# Antibody Fv variants against a putative Fis-family regulator

The starting design is an antibody Fv that sits across a largely helical surface of a putative Fis-family transcriptional regulator from Amycolatopsis methanolica. All structures are computed models, and every binding outcome is a prediction drawn from them.

Target: MIEFGRAGPQTLENLSLRVAVASEHGVGDHLVDRILAPLLAQGEFGQELVSSLDAFLAAGMNTAAAAKVLVIHPNTVRYRINQAKHLSGRKLESAQDISEVGWALRRHEWKSRARRLRDSGG

Starting design: VH: QVQLVQSGAEVKKPGSSVKVSCKASGGTFSNSSSSWVRQAPGQGLEWMGGILTYLGLANYAQKFQGRVTITADESTSTAYMELSSLRSEDTAVYYCARRNFFFAPDPNDDDRNPLIWGQGTTVTVSS VL: QSALTQPASVSASPGQSITISCTGTSSDVKQIDPVSWYQQHPGKAPKLLIFDFDQLGSGVSHRFSGSKSGNTASLTISGLQAEDEADYYCSSHTRSGERVFGTGTKVTVL

Backbone model:
Amino acid sequence: MIEFGRAGPQTLENLSLRVAVASEHGVGDHLVDRILAPLLAQGEFGQELVSSLDAFLAAGMNTAAAAKVLVIHPNTVRYRINQAKHLSGRKLESAQDISEVGWALRRHEWKSRARRLRDSGG
Amino acid sequence: QVQLVQSGAEVKKPGSSVKVSCKASGGTFSNSSSSWVRQAPGQGLEWMGGILTYLGLANYAQKFQGRVTITADESTSTAYMELSSLRSEDTAVYYCARRNFFFAPDPNDDDRNPLIWGQGTTVTVSS
Amino acid sequence: QSALTQPASVSASPGQSITISCTGTSSDVKQIDPVSWYQQHPGKAPKLLIFDFDQLGSGVSHRFSGSKSGNTASLTISGLQAEDEADYYCSSHTRSGERVFGTGTKVTVL
Repeated sequence: MIEFGRAGPQTLENLSLRVAVASEHGVGDHLVDRILAPLLAQGEFGQELVSSLDAFLAAGMNTAAAAKVLVIHPNTVRYRINQAKHLSGRKLESAQDISEVGWALRRHEWKSRARRLRDSGG
Repeated sequence: QVQLVQSGAEVKKPGSSVKVSCKASGGTFSNSSSSWVRQAPGQGLEWMGGILTYLGLANYAQKFQGRVTITADESTSTAYMELSSLRSEDTAVYYCARRNFFFAPDPNDDDRNPLIWGQGTTVTVSS
Repeated sequence: QSALTQPASVSASPGQSITISCTGTSSDVKQIDPVSWYQQHPGKAPKLLIFDFDQLGSGVSHRFSGSKSGNTASLTISGLQAEDEADYYCSSHTRSGERVFGTGTKVTVL
């Protein structure tokens, strides 16, 4: 195999850090685009779906607990979760689905928290 | 408490455009939508469109598609609605409304889903 | 094309109760988000009264209540007072994500 003629400890170190930063941001942003963007394309309704999905997962996928937090009827939670599954193409039946949806929601939330801190702090 | 302050009344001629602003102040509004609703004299409420402000992602009622543009400037916490090719039937009060979204709900927060309305902007279209 | 139909007006004497209906009449509204109710006094912006068919908005009097039967939502005002004289609108989202307001109901206190 051909060695990198310019490869040194600092170069490899910089590539590792660069990959870690890129893959943390890139994977999260990719998952948001795949999973949440189809919901968000529905405007305010779609944003309500995202918020309900987030509360549902945070409640351990418990409809009644999510409904209490959202201050809505459990039937409305079920309706919104079903619509979110339909639009995202995610059934929430596998560990992979739940993990990727959760990652997308955390990435989306992180971007929103960063904006809030900037706005409140100056 | 978030407050919405809209730009002042406007008198316009047919065929021109109007751009109404809606500035949010006094709170956190980073993850919100801004909606635009108009009301002609003696008539009901009519939704025109909205924008997910933090994404710049707008959607429009079909009736206004092609004449309305809704934008947001997150750095100034201001949403805009521009209506072009004005006609006399566009004479109305134009309201903005804002709704915050929450992620990872806080059970100690009693104010989870406030909908805040601006004061309205009267637009009169006459020759 | 209004997807949510309300009576044009309702009147009653102080202390009586009234009910305002809101009916989805097209296929677009049969799979919509739950109904909210707004009160609007002349010259003022609308105020949220009820969301999710029957949940009171913050600081709203318990004289207001909401219900649902089939594709019809209802707003009831009990113990009618002079300040309840206003226009009332139901609202929801269509399947395509458009917000829709009902045709509006003028409440007159006799």

Numbering runs sequentially along each chain, without an antibody numbering scheme. Binder residues are marked HC (heavy chain) or LC (light chain), and unmarked residues belong to the target.

HC CDR-H2 covers Leu40, while CDR-H3 reaches from Glu44 and Glu48 to His108 and Ser112. The LC loops meet Phe45, His73, Thr76 and Arg80. Each variant is built on the baseline, the best design so far.

## HC F29S, L52Y, N59L and LC D33F

Put simply, these substitutions are predicted to make the Fv bind much less tightly. No reliable pose emerges. HC Phe29 and Asn59 only graze the target, so likelier causes are crowding where HC Leu52 meets Leu40 and Gly43, or losing LC Asp33's salt bridge to Arg80.

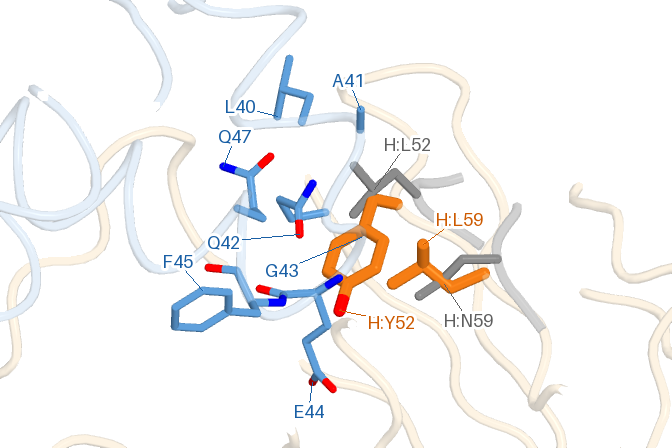
HC L52Y and N59L overlaid on the baseline pose near Leu40 and Gly43, with old side chains gray, new ones orange and target residues blue. In every panel, a dashed line is a polar contact in that particular model; a bond that most other predictions lack is treated as absent in the text.

## HC S30W and L55S

The modelled interface with this pair is worse than the baseline's, and its pose is uncertain. In CDR-H1, HC Ser30 hydrogen-bonds to Asp119 and the Arg115 backbone, a role that bulky tryptophan may not fill. Serine at HC 55 also offers Leu40 less nonpolar surface than leucine.

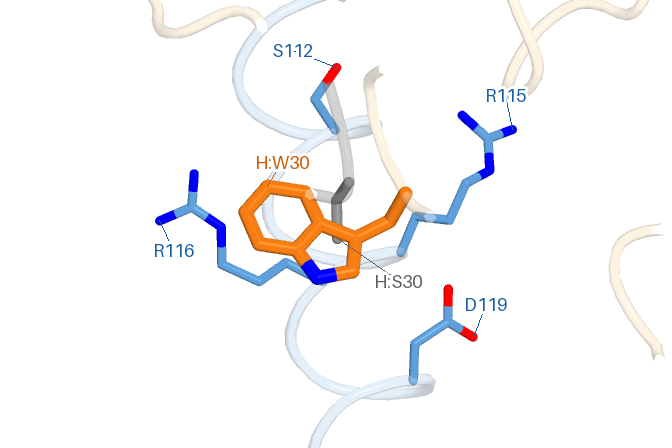
HC S30W beside Arg115, Arg116 and Asp119.

## HC S30R, N59T, R99I and LC D52N

On the computed evidence, this set is a large loss for binding. The Fv has no dependable placement. Isoleucine cannot replace HC Arg99's salt bridges to Glu44 and Glu48, and HC Arg30 would face the like-charged Arg115 and Arg116. LC D52N also removes a charge beside His73 and Thr76.

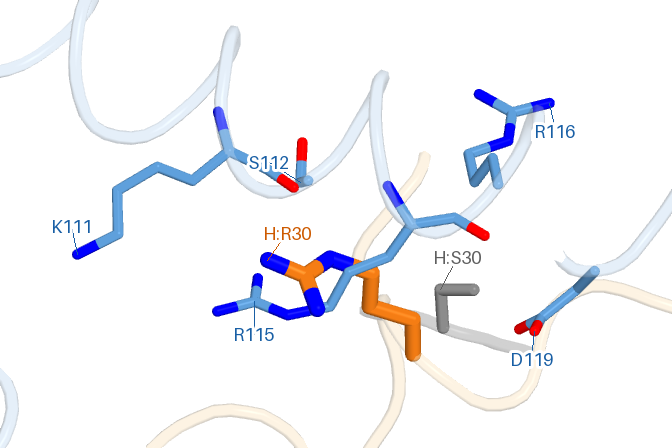
HC S30R overlaid on the baseline pose near Arg115 and Arg116.

## HC A104K and LC H93M

The expected effect of this pair on affinity is strongly detrimental. HC Ala104 only brushes Asp54, and LC His93 rests against Phe45. Lysine might pair with Asp54 and methionine might cover Phe45, but no trustworthy pose forms, and the contacts do not say why.

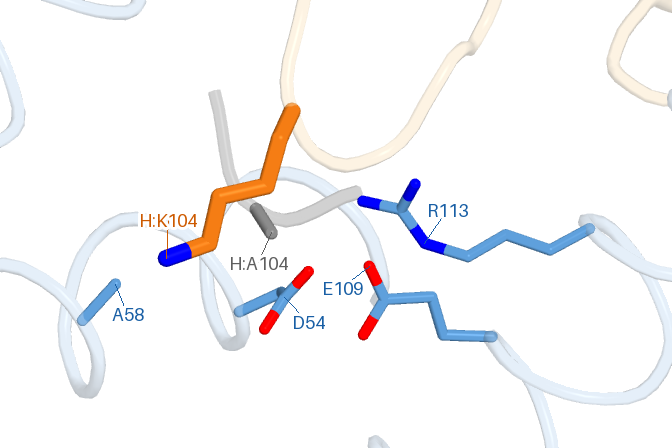
HC A104K overlaid on the baseline pose near Asp54 and Ala58.

## HC L55F and LC S96L

These substitutions are predicted to loosen binding greatly. The model cannot place the variant with confidence. HC Leu55 lies against Leu40, where a rigid ring may fit poorly, while LC S96L puts a nonpolar group at the edge of polar Gln42.

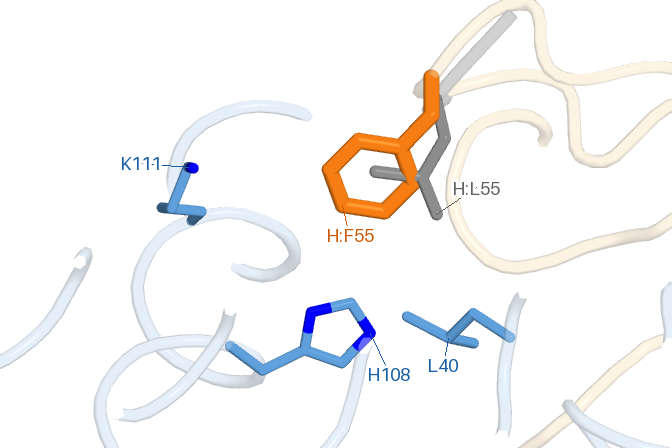
HC L55F overlaid on the baseline pose near Leu40 and His108.

## HC F103N and LC P34Y

With this pair, the predicted interface is far worse than the baseline's. No convincing pose remains. Asparagine is smaller and more polar than HC Phe103, which covers His108, Glu109 and Ser112. Tyrosine may also be too large for LC Pro34's place against Thr76.

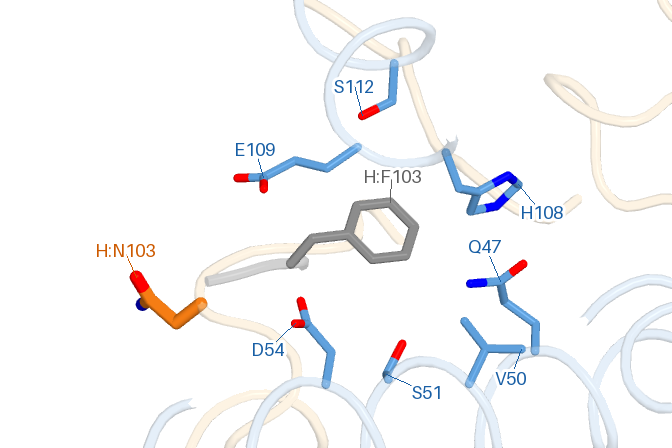
HC F103N overlaid on the baseline pose near His108, Glu109 and Ser112.

## HC N31R and P105S

In the models, this pair is a gain for binding, and it becomes the baseline. HC Arg31 keeps the hydrogen bond to Ser112 and adds packing there. HC Pro105 only skims Val69, whereas serine hydrogen-bonds to Asp54 and Arg106, plausibly helped by the hydroxyl and backbone NH that proline lacks.

HC Asp106 gains a salt bridge to Arg113, though it also nears Glu109. HC Ser30 loses its bond to Asp119, and LC Asp33 moves clear of Glu48.

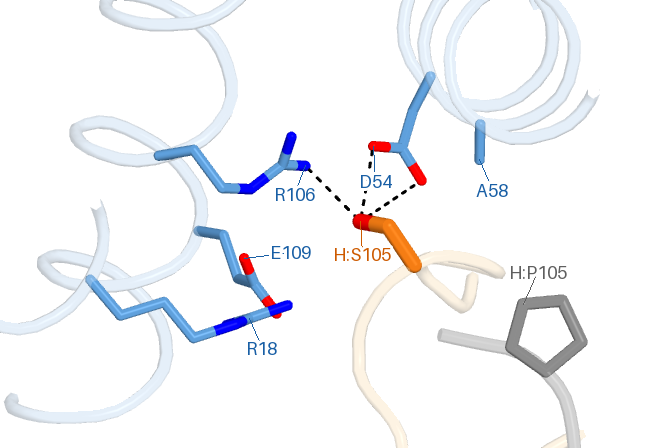
HC P105S near Asp54 and Arg106, with the old binder overlaid on the new pose.

## HC L52Y and F102E

The computed effect of this pair on affinity is severely detrimental. The pose is unresolved. Tyrosine again may crowd the site at Leu40 and Gly43. HC Phe102 bonds to Ser51 through its backbone, which glutamate could also do, but the substitution adds negative charge near an acidic helix.

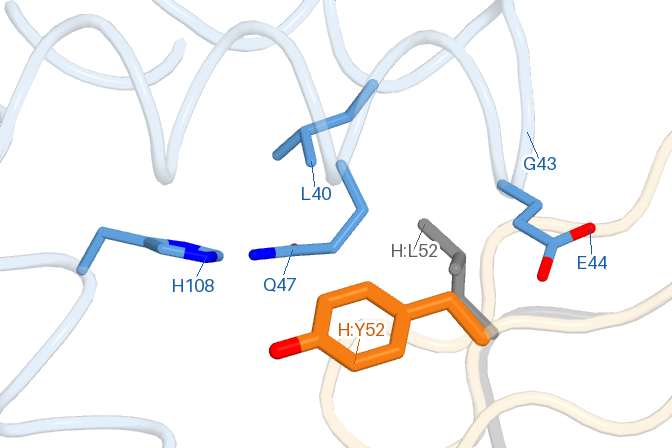
HC L52Y overlaid on the baseline pose near Leu40 and Gly43.

## HC L55I and LC D33E

With these substitutions, the Fv is predicted to bind about as tightly as before, so the baseline stays. HC Ile55 keeps leucine's contact with Leu40 but loses His108. LC Glu33 still meets Phe45 and reaches Arg80 for a salt bridge, yet approaches Glu48. The effects may cancel.

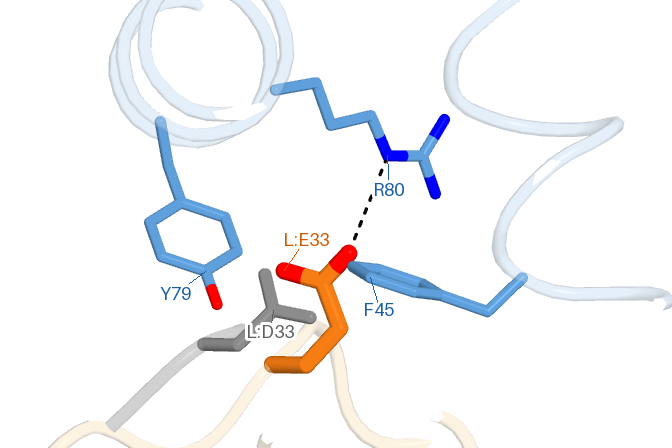
LC D33E beside Phe45, Tyr79 and Arg80.

## HC S33E and F101W

The modelled interface for this pair falls far below the baseline's. No credible pose is found. HC Ser33 sits at the edge of Glu44, which would probably repel a glutamate. HC Phe101 fits against Glu44, Gln47 and Glu48, possibly leaving no room for tryptophan.

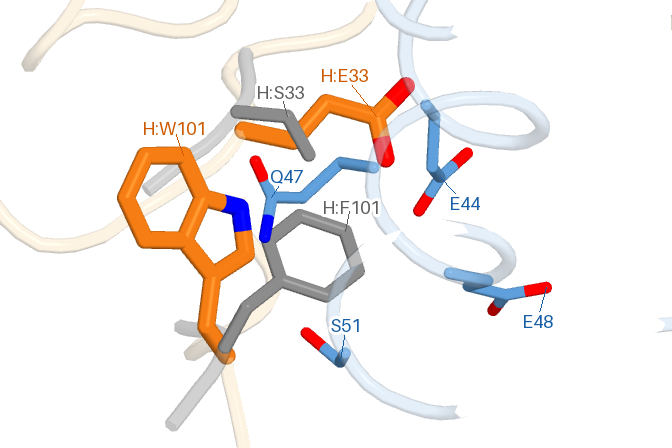
HC F101W and S33E overlaid on the baseline pose near Glu44, Gln47 and Glu48.

## HC F103M and LC Q31S, D33E, P34D

Together, these substitutions are a predicted gain for binding and form the new baseline. Flexible HC Met103 keeps Val50 and Asp54, trading His108 and Glu109 for Ser51. In CDR-L1, LC Ser31 and Glu33 settle against Tyr79, while LC Asp34 gives up proline's contact with Thr76.

LC Asp52 gains a salt bridge to Arg80, and LC His93 hydrogen-bonds to Glu44 as HC Arg99 lets go of it. No single substitution can be credited.

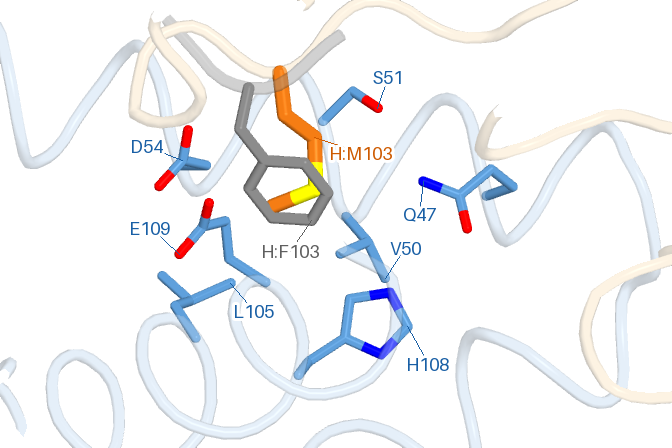
HC F103M beside Val50, Ser51 and Asp54.

## HC F29I, F101L and LC H93S, S96Y

The expected effect of this set on affinity is very detrimental. Its placement is unreliable. Leucine has a less extended face than HC Phe101 to lay along Glu44, Gln47 and Glu48, and serine is probably too short to replace LC His93 at Glu44 and Phe45. The other two positions are peripheral.

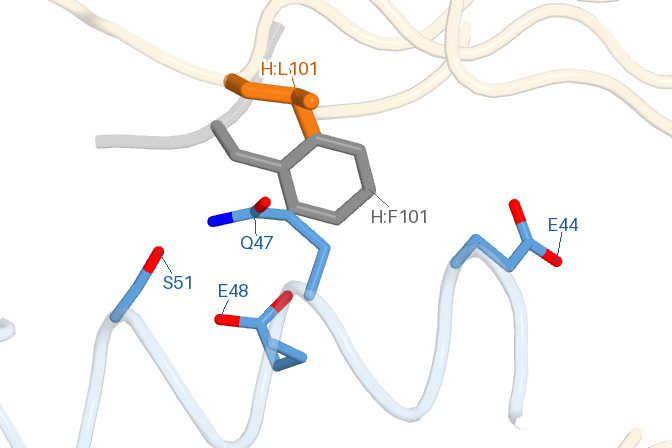
HC F101L overlaid on the baseline pose near Glu44, Gln47 and Glu48.

## HC R31N and LC D34N

This pair is predicted to make the Fv bind far less tightly. HC Asn31 keeps a hydrogen bond to Ser112 but loses arginine's packing and its bond to that residue's backbone. HC Tyr54 also slips off Ser112. LC Asn34 gains a hydrogen bond to Glu48, apparently too little to compensate. The result suggests that arginine's reach matters, though it is not tested alone.

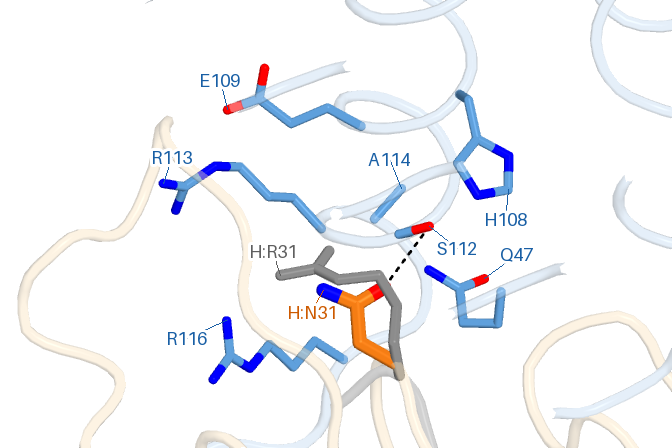
HC R31N beside Ser112 and His108.

## HC F29Y and L52F

The computed interface with this pair is much poorer than the baseline's. The model settles on no firm pose. HC Phe29 scarcely meets Arg115, whereas HC Leu52 nestles against Gly43 and Gln47. Phenylalanine fares as tyrosine does, pointing to the ring more than the hydroxyl.

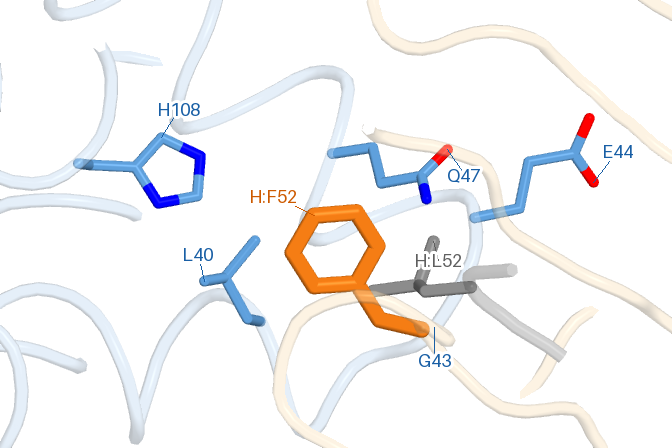
HC L52F beside Gly43 and Gln47.

## HC L52H, D110Y, D111Q and LC F53S

By prediction, this set is a major loss for binding. The pose shifts, and HC His52 hydrogen-bonds to Gln47 while HC Tyr54 loses its own bond there. HC Asp110's salt bridge to Arg116 and LC Phe53's packing against His73 both disappear, and neither residue at HC 111 holds a steady contact. New contacts with Ala41, Gln42 and Glu44 apparently fall short of these losses.

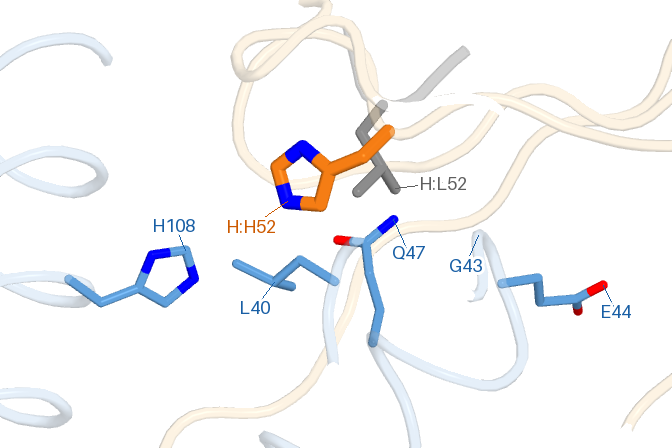
HC L52H beside Leu40, Gly43 and Gln47.

## HC L57K and D109S

The predicted effect of this pair on affinity is beneficial, and it becomes the baseline. HC Lys57 loosens leucine's contact with Leu40, and HC Ser109 gives up a marginal one with Arg116, so direct contacts do not explain the gain. It may come from resettling: HC Arg31 and Tyr54 now pack against Gln47, and HC Leu55 against His108, although HC Met103 leaves Ser51 and Asp54.

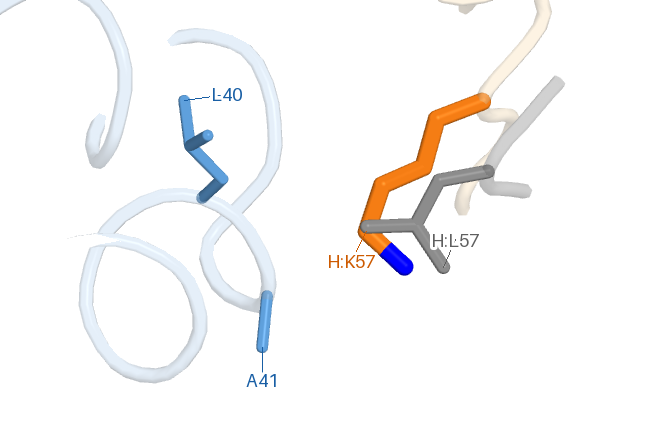
HC L57K beside Leu40 and Ala41.

## HC A104V and LC R95L

These substitutions leave predicted binding essentially unchanged and are not kept. HC Val104 presses more closely on Asp54 and Ala58 than alanine does, with no evident benefit. LC 95 only grazes Gln42 with either side chain.

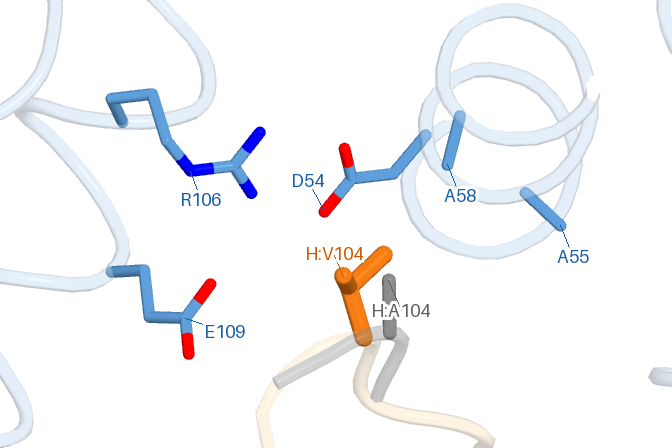
HC A104V beside Asp54 and Ala58.

## The best design and what the target wants

The best design carries HC N31R, L57K, F103M, P105S and D109S with LC Q31S, D33E and P34D. It is predicted to bind far better than the starting design, and its interface is modelled with confidence.

Final design: VH: QVQLVQSGAEVKKPGSSVKVSCKASGGTFSRSSSSWVRQAPGQGLEWMGGILTYLGKANYAQKFQGRVTITADESTSTAYMELSSLRSEDTAVYYCARRNFFMASDPNSDDRNPLIWGQGTTVTVSS VL: QSALTQPASVSASPGQSITISCTGTSSDVKSIEDVSWYQQHPGKAPKLLIFDFDQLGSGVSHRFSGSKSGNTASLTISGLQAEDEADYYCSSHTRSGERVFGTGTKVTVL

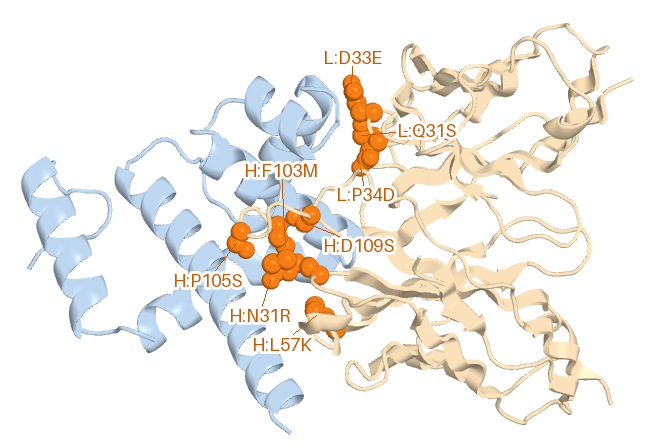
The final complex, with the target pale blue, the binder pale orange and side chains that differ from the start as orange spheres.

The predictions favor a core of well-fitted side chains along the target's Gly43 to Ser51 stretch: leucine at HC 52, tyrosine at HC 54 bonding to Gln47 and His108, and phenylalanines at HC 101 and 102. HC 55 suits an aliphatic residue against Leu40, and HC 103 accepts methionine or phenylalanine.

Around this core, they favor matched polar groups. HC Arg99 and LC Arg99 pair with Glu48 and Glu44, and LC His93 bridges Glu44 and Phe45. HC Asp111 and LC Asp34 pair with Arg80, while LC Asp52 and Phe53 hold the His73 loop. Long HC Arg31 reaches Ser112, and small HC Ser105 bonds to Glu109 and Arg113 in the final model.

The models argue against rings at HC 52, resizing HC Phe101, acids at HC 33 or 102, and removing salt bridges. Because every variant combines substitutions, these position-level preferences remain inferences.